# A minibinder for a Subtercola DNA methyltransferase

The starting design is a 65-residue minibinder that lays three strands against an adenine-specific DNA methyltransferase from Subtercola. All structures and binding effects here are computed, not measured.

Target sequence: MPDRLRPLTPPYLTAGGGRRWADFVVGHAPAVFETYIEPFLNGGAVAIAMMERSADSTFHLSSADPETVNAWQVIASDAETLIAHVREHRDRHDRAHLVAVSERDAPAHLAGMTPAERAARFVYLRGGTDRDGSARQAVAFDEANARRLSALLQNRDVRFEVREFFAIVAQVAEEDLVYLDPPFSGGDHAADPAPNAAAGTGTAAGTGTGNGTGTGPDSLLKEIRSLVGTVTARGASLLAPGPPGGGPAAVYAGWNTMALHADRGDGDTLWANRTLTRAQRARQAKE

Starting design: MIEKRIEIYLLPLDDDGTEYKVVVAIKVRDPNGKEHLPADARSLTTSSLDEVIEVAREMLEKLLK

Backbone model:
Amino acid sequence: MPDRLRPLTPPYLTAGGGRRWADFVVGHAPAVFETYIEPFLNGGAVAIAMMERSADSTFHLSSADPETVNAWQVIASDAETLIAHVREHRDRHDRAHLVAVSERDAPAHLAGMTPAERAARFVYLRGGTDRDGSARQAVAFDEANARRLSALLQNRDVRFEVREFFAIVAQVAEEDLVYLDPPFSGGDHAADPAPNAAAGTGTAAGTGTGNGTGTGPDSLLKEIRSLVGTVTARGASLLAPGPPGGGPAAVYAGWNTMALHADRGDGDTLWANRTLTRAQRARQAKE
Amino acid sequence: MIEKRIEIYLLPLDDDGTEYKVVVAIKVRDPNGKEHLPADARSLTTSSLDEVIEVAREMLEKLLK
């Protein structure tokens, strides 16, 4: 089947949910919203699916990690240079090359690279590294998907910004949709221990469940609780993945839950601060 | 006419009000009166007025250039 007939996917390998999860989230989202806000951008599977459905909306995708944001900006503006650089890494790929690229992570070294070189490094390290930190046999990178994703991004009103997640309180309004996937254990970020896994930065080997930002300190939960309360008080819609139990579930206590693969028990679960009725969704459609 | 504003949000992180998340944001309104997404936004955990004012000063200085 030609690649252009396939659903768009994240621009780099992540541990997060796939396209089926993204389609599930979109199916439970408001039909109409002014701005889609995602402050913990990583693989962006949900954002991609939202952009495919909601061409008239604005999209604000942000992360505290400058390399994540740079990768997305380069995909949007310079996908061919990115592809060329990733091919160079793929052609040289073995354990030694992966380790060498990973170890050149000093801020001064990264600052000396072009945006496309840093983006290719970021993509290569994720596509070349297996879940256990070892080198993969083949680098995971889909060039046709990257080109198609670039075309989508160029045809949407989308902004990518380096921001701490709490900054969205300055923008969120009643007609907005927030997708909130904090780096709790089990989320999109749980198996992505560092922007550069082979470099060892943020690698949380031996830190129980969740790496880097896994089971966060009490301060992260307090911040998420405060943010969620603010978004809800302003009347905005919020969707969040998360297990039905534990500290994150306490943050969302009393919310609506929707489960994908409910019979598995481990819960691809979606929390929603409000559920729009069919009539409300119909009124939101651009009548 | 381009209108620019600075907004400062103080959001308590506990019931006793001993810890705050502070967000400082620059907002821009275009000639048609529409407010766009924040041109800049920074957050910090602090109880220090001086830290908040310094962040706001830095952001405003960039805007006045």

Binder Tyr9, Leu11 and Val23 cover a hydrophobic helical patch formed by target Phe166, Ala167, Val169 and Ala170. On one side, binder Leu13, Glu19 and Lys21 meet the helix carrying target Lys222 and Glu223. On the other, the third strand runs past target Arg159, Arg163 and Gln171.

Each variant mutates the template, meaning the best binder so far, and is compared with it. Its mutations carry forward only if it becomes the template.

## Leucine 13 to tyrosine, alanine 41 to glutamine

This variant ranks worse and has no dependable pose. In the template, Leu13 rests on target Lys222 and Glu223, and Ala41 on target Arg163. Both replacements are larger and more polar, so either might fit poorly.

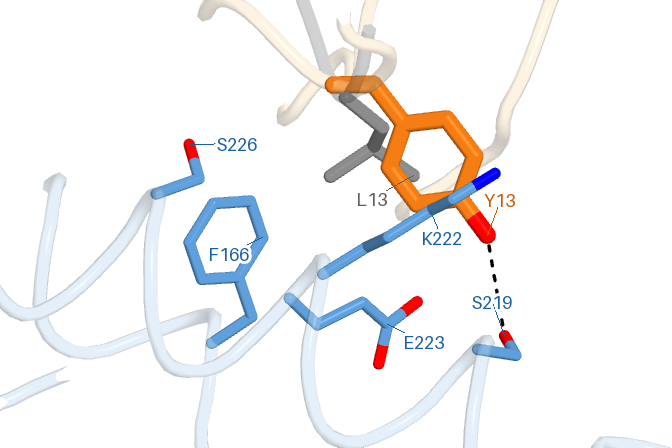
Leucine 13 to tyrosine near target Lys222 and Glu223, with the old side chain gray, the new one orange and target residues blue. Only one of the repeated predictions is pictured each time, with dashes for its possible hydrogen bonds; the description keeps to bonds found in a majority of the models.

## Leucine 37 to glutamate, alanine 41 to valine

Predicted binding is about unchanged. Glu37 hydrogen-bonds to target His60 and pairs with Arg159, both of which leucine packed against, but also nears the like-charged target Glu161. Val41 adds contact with target Ala167, while binder Glu19 loses its salt bridge. Gains and losses may cancel.

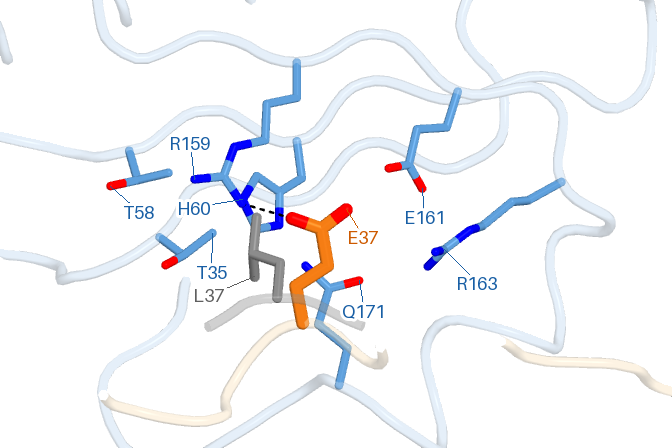
Leucine 37 to glutamate among target His60, Arg159 and Glu161.

## Glutamate 7 to lysine, lysine 21 to methionine

The pair scores level with the template. Neither residue at position 7 holds a steady contact. Met21 keeps lysine's packing on target Phe166 and Glu223 without the salt bridge, suggesting that the charge is dispensable here.

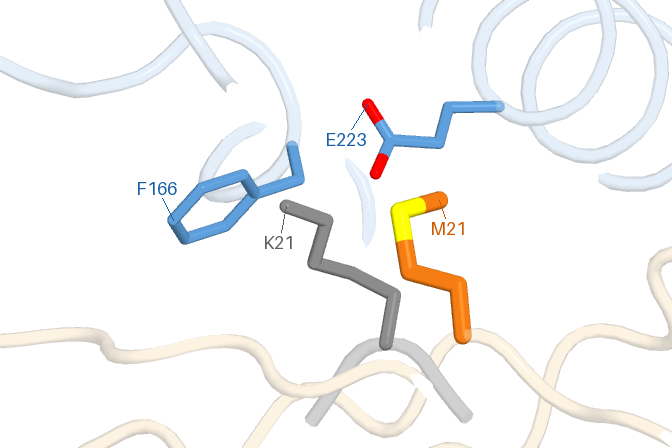
Lysine 21 to methionine beside target Phe166 and Glu223.

## Glutamate 7 to lysine, leucine 13 to proline, proline 38 to tyrosine

The predicted effect is strongly negative, and no reliable pose emerges. Lys7 was tolerated before, which points toward the other mutations. Proline could distort the loop at 13, while tyrosine replaces a compact ring that sits on target Ala170 and Gln171.

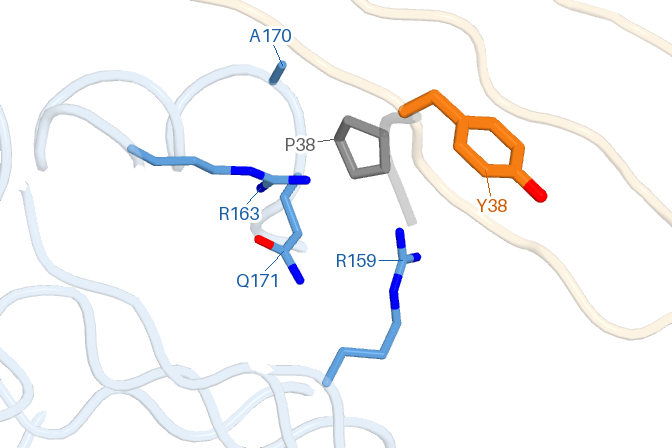
Proline 38 to tyrosine near target Arg163, Ala170 and Gln171.

## Tyrosine 9 to phenylalanine, leucine 37 to methionine, aspartate 40 to serine

This variant ranks about the same. Phe9 covers target Val169 and Ala170 as tyrosine did, so the hydroxyl seems unnecessary. Met37 trades target Gln171 for Glu161, and position 40 still only grazes target Arg163.

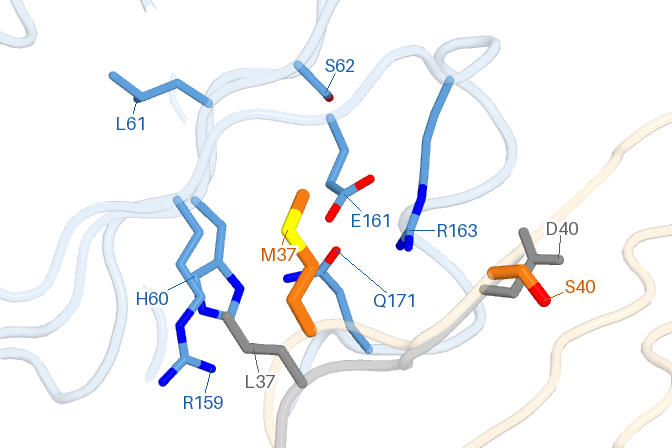
Leucine 37 to methionine and aspartate 40 to serine, with target His60, Arg159, Glu161 and Arg163.

## Glutamate 7 to isoleucine, proline 38 to tryptophan, serine 43 to threonine

The predicted effect is neutral, although the binder shifts. Ile7 brushes target Ala170, and Trp38 gives up proline's contacts. Binder Leu37 takes over the backbone hydrogen bond to target Arg163, while Thr43 bonds to target Glu223 and Tyr9 to target Arg234. These may offset packing lost on the hydrophobic patch.

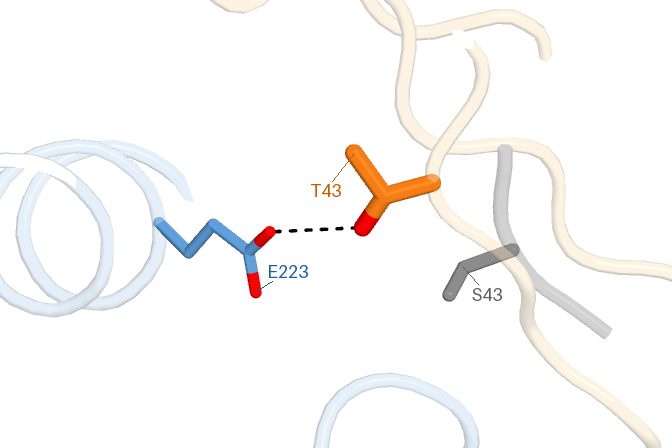
Serine 43 to threonine near target Glu223, with the old binder laid onto the new pose.

## Proline 12 to asparagine, leucine 13 to glutamine, lysine 27 to isoleucine

This variant is predicted to bind far more weakly, and its placement is uncertain. Isoleucine cannot make Lys27's hydrogen bond to the backbone of target Ala170. Replacing Pro12 and Leu13 may also loosen the segment whose backbone bonds to target Ser226.

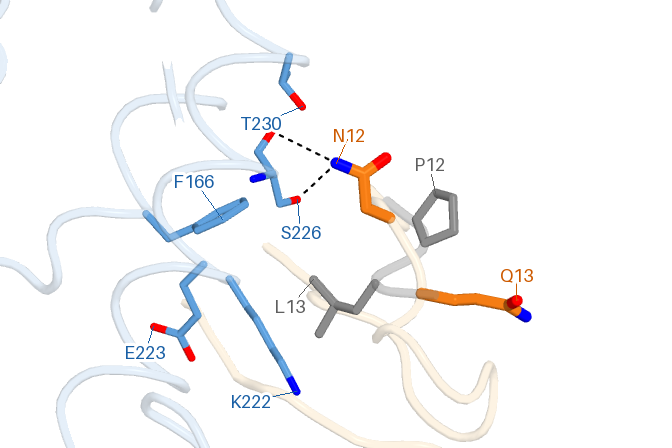
Proline 12 to asparagine and leucine 13 to glutamine, near target Lys222, Glu223 and Ser226.

## Tyrosine 9 to valine, leucine 13 to lysine, alanine 25 to methionine

The combination scores far below the template, without a settled pose. Valine offers less cover for target Val169, Lys13 could repel target Lys222, and Met25 adds bulk where alanine skims target Ala170. Any of these could be responsible.

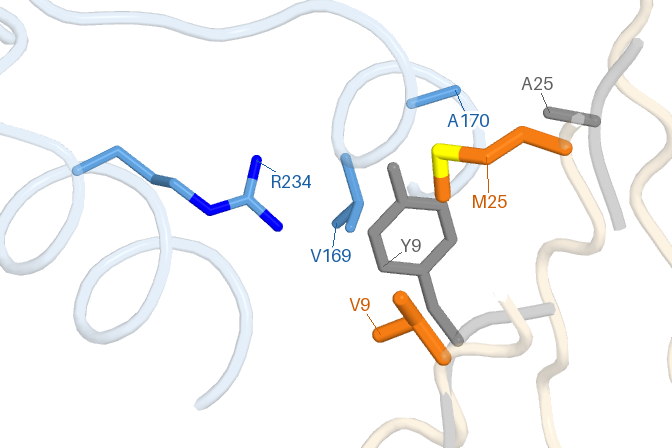
Tyrosine 9 to valine and alanine 25 to methionine, by target Val169 and Ala170.

## Tyrosine 9 to glutamine, leucine 11 to histidine

This variant is predicted to bind more tightly and becomes the template. Gln9 still packs on target Val169 and now hydrogen-bonds to its backbone and to target Arg234. His11 keeps leucine's contacts with target Phe166 and Val169, adding packing and a hydrogen bond with Thr230. Both appear to suit the patch's polar rim, though their contributions cannot be separated.

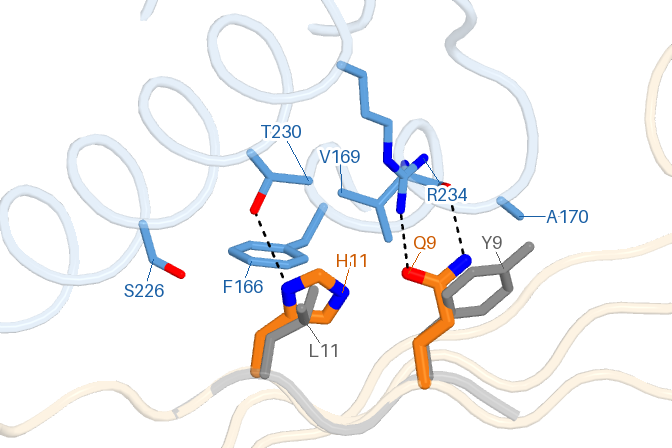
Tyrosine 9 to glutamine and leucine 11 to histidine, with target Phe166, Val169, Thr230 and Arg234.

## Leucine 37 to glutamate, leucine 44 to lysine

Together these are predicted to diminish binding. Glu37 keeps contact with target His60 but loses leucine's packing on Arg159, this time forming no salt bridge in return. Position 44 stays clear of the target, making Glu37 the likelier cause.

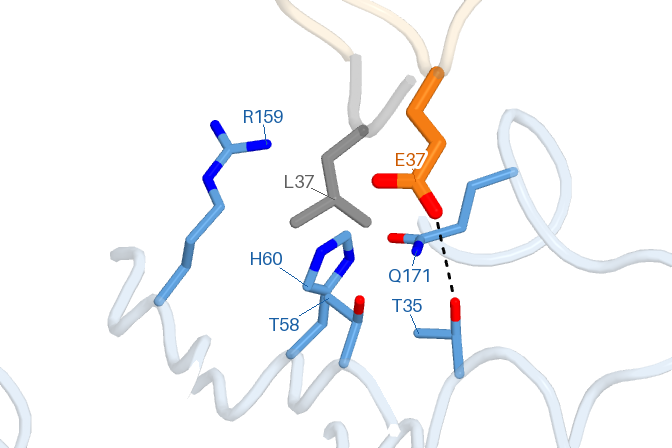
Leucine 37 to glutamate near target His60 and Arg159.

## Glutamine 9 to arginine, glutamate 19 to arginine

This variant ranks far worse and cannot be placed with confidence. Gln9 bonded to target Arg234, and Glu19 paired with target Lys222. Both mutations put a positive charge where a positive partner sits, so repulsion is plausible.

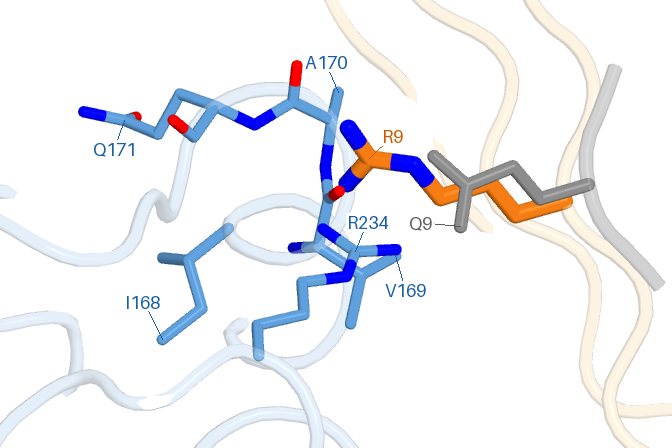
Glutamine 9 to arginine near target Val169 and Arg234, with the variant laid onto the earlier pose.

## Glutamate 7 to arginine, alanine 41 to leucine

Predicted binding is far weaker, with no convincing pose. Glu7 only brushes target Ala170, and a positive charge there was tolerated earlier. Leucine may be too large beside target Arg163, where alanine and valine fit, though Arg7 cannot be ruled out.

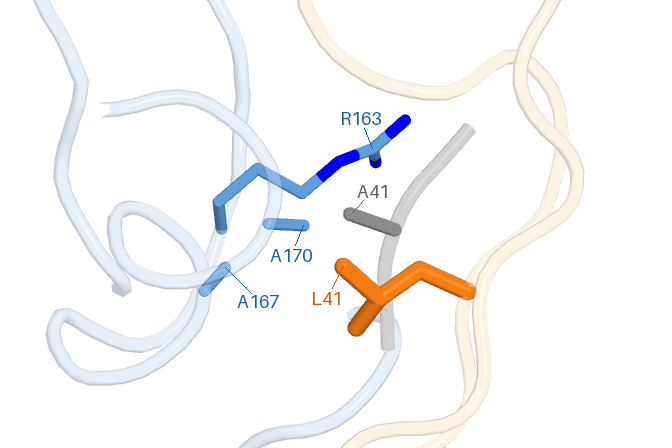
Alanine 41 to leucine beside target Arg163, Ala167 and Ala170.

## Tyrosine 20 to phenylalanine, glutamate 35 to arginine, alanine 41 to valine

The predicted effect is positive, and all three mutations enter the template. Glu35 had no steady partner, whereas Arg35 forms salt bridges with target Glu34 and Asp176. Val41 adds packing on target Ala167, position 20 remains out of contact, and binder Leu37 leaves the interface. Val41 appeared earlier in a neutral variant, so the new charge pairing may matter most.

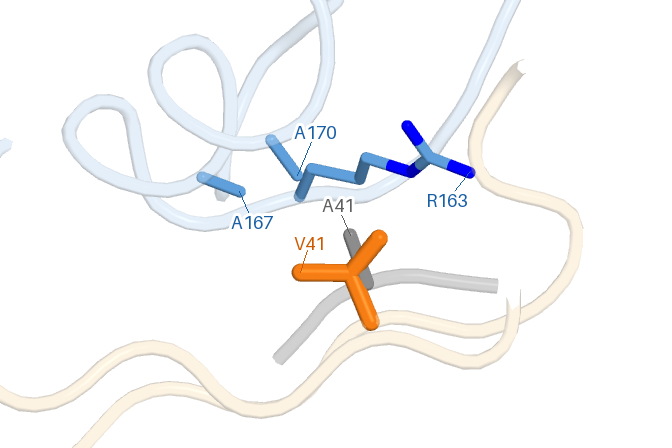
Alanine 41 to valine with target Arg163, Ala167 and Ala170.

## Glutamate 7 to aspartate, histidine 11 to arginine, leucine 37 to isoleucine

This variant scores far below the template. Arg11 still touches target Phe166 but loses histidine's contacts with Val169 and Thr230, and brings its charge close to target Arg234. That probably dominates, since Asp7 makes no steady contact and Ile37 only grazes target Arg159.

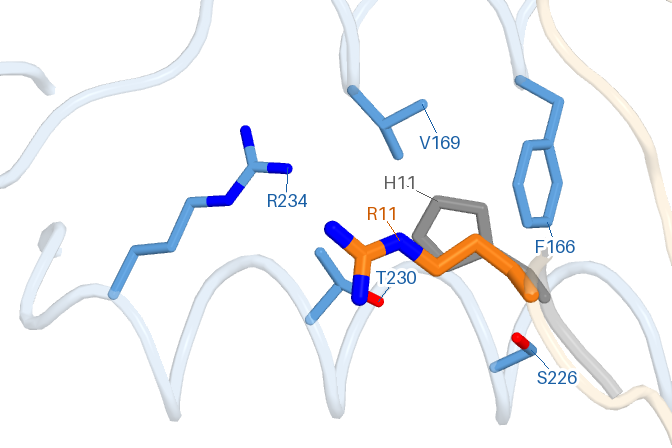
Histidine 11 to arginine among target Phe166, Val169, Thr230 and Arg234.

## Leucine 13 to aspartate, arginine 35 to glutamate, proline 38 to tyrosine

These mutations are predicted to diminish binding sharply, leaving the pose unresolved. Asp13 puts a negative charge where leucine touched target Glu223, and Glu35 cannot pair with target Glu34 and Asp176. Proline's fit against target Ala170 and Gln171 also goes, so the blame may be shared.

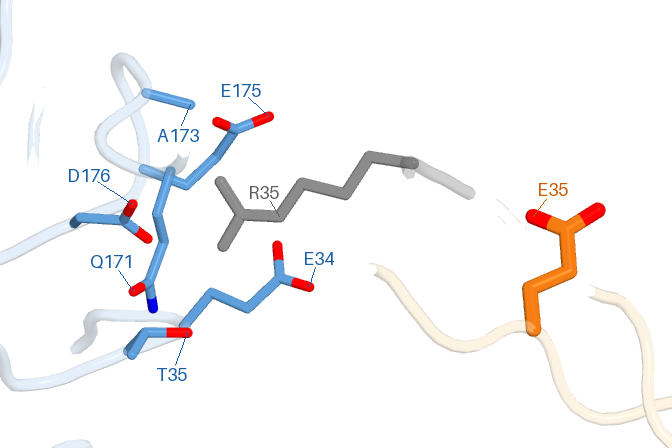
Arginine 35 to glutamate near target Glu34 and Asp176, with the variant laid onto the earlier pose.

## Serine 43 to leucine, leucine 44 to lysine, serine 47 to asparagine

This variant ranks better and becomes the template. Ser43 hydrogen-bonded to target Glu164, whereas Leu43 packs on target Phe166 and Ala167. Elsewhere, binder Pro12 regains its backbone bond to target Ser226, and Thr45 loses a bond to target Glu223. Lys44 and Asn47 make no steady contact, so fuller cover of the hydrophobic patch is the likeliest explanation.

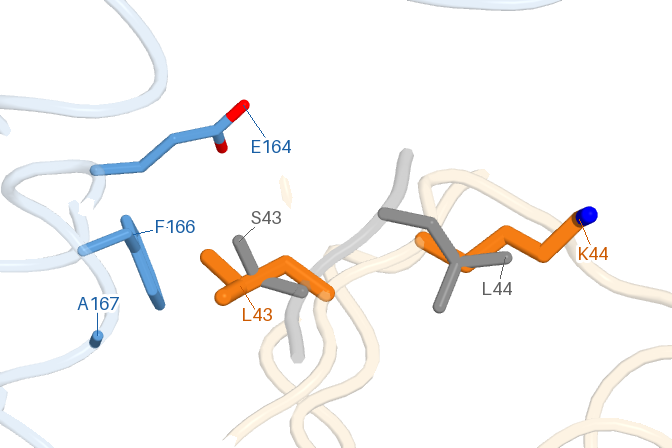
Serine 43 to leucine and leucine 44 to lysine, with target Glu164, Phe166 and Ala167.

## The resulting design

That last variant is the best overall. It ranks far better than the start, and its interface is predicted with confidence.

Final design: MIEKRIEIQLHPLDDDGTEFKVVVAIKVRDPNGKRHLPADVRLKTTNSLDEVIEVAREMLEKLLK

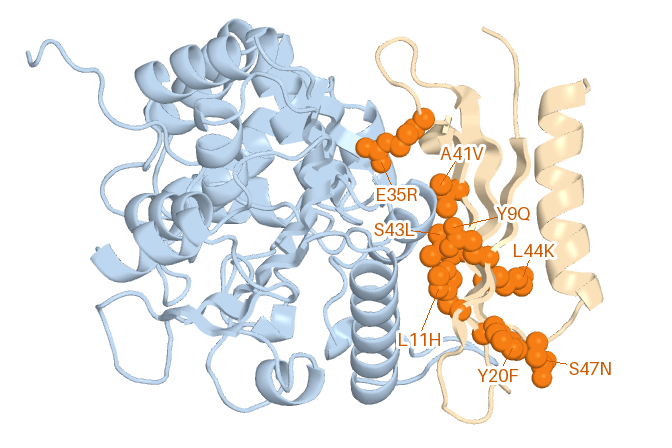
The final complex, with the target pale blue, the binder pale orange and side chains that differ from the start as orange spheres.

## What the target wants

The predictions favor covering target Phe166, Ala167, Val169 and Ala170 with modest hydrophobic side chains, here binder Val23, Val41 and Leu43. At the rim they favor residues that both pack and hydrogen-bond: Gln9 toward target Val169 and Arg234, and His11 toward target Thr230. Farther out, binder Arg35 complements target Glu34 and Asp176, and binder Asp30 pairs with target Arg159.

Binder Pro12, Lys27 and Pro38 supply hydrogen bonds involving backbone atoms, while position 21 seems to need a long side chain more than a charge. Leu13 is best kept, since every variant replacing it loses a reliable pose, although it is never mutated alone.

The predictions disfavor positive charges facing target Arg234 or Lys222, acids facing target Glu34 and Asp176, and side chains larger than valine at binder position 41. These preferences are inferred from combined mutations and remain untested by experiment.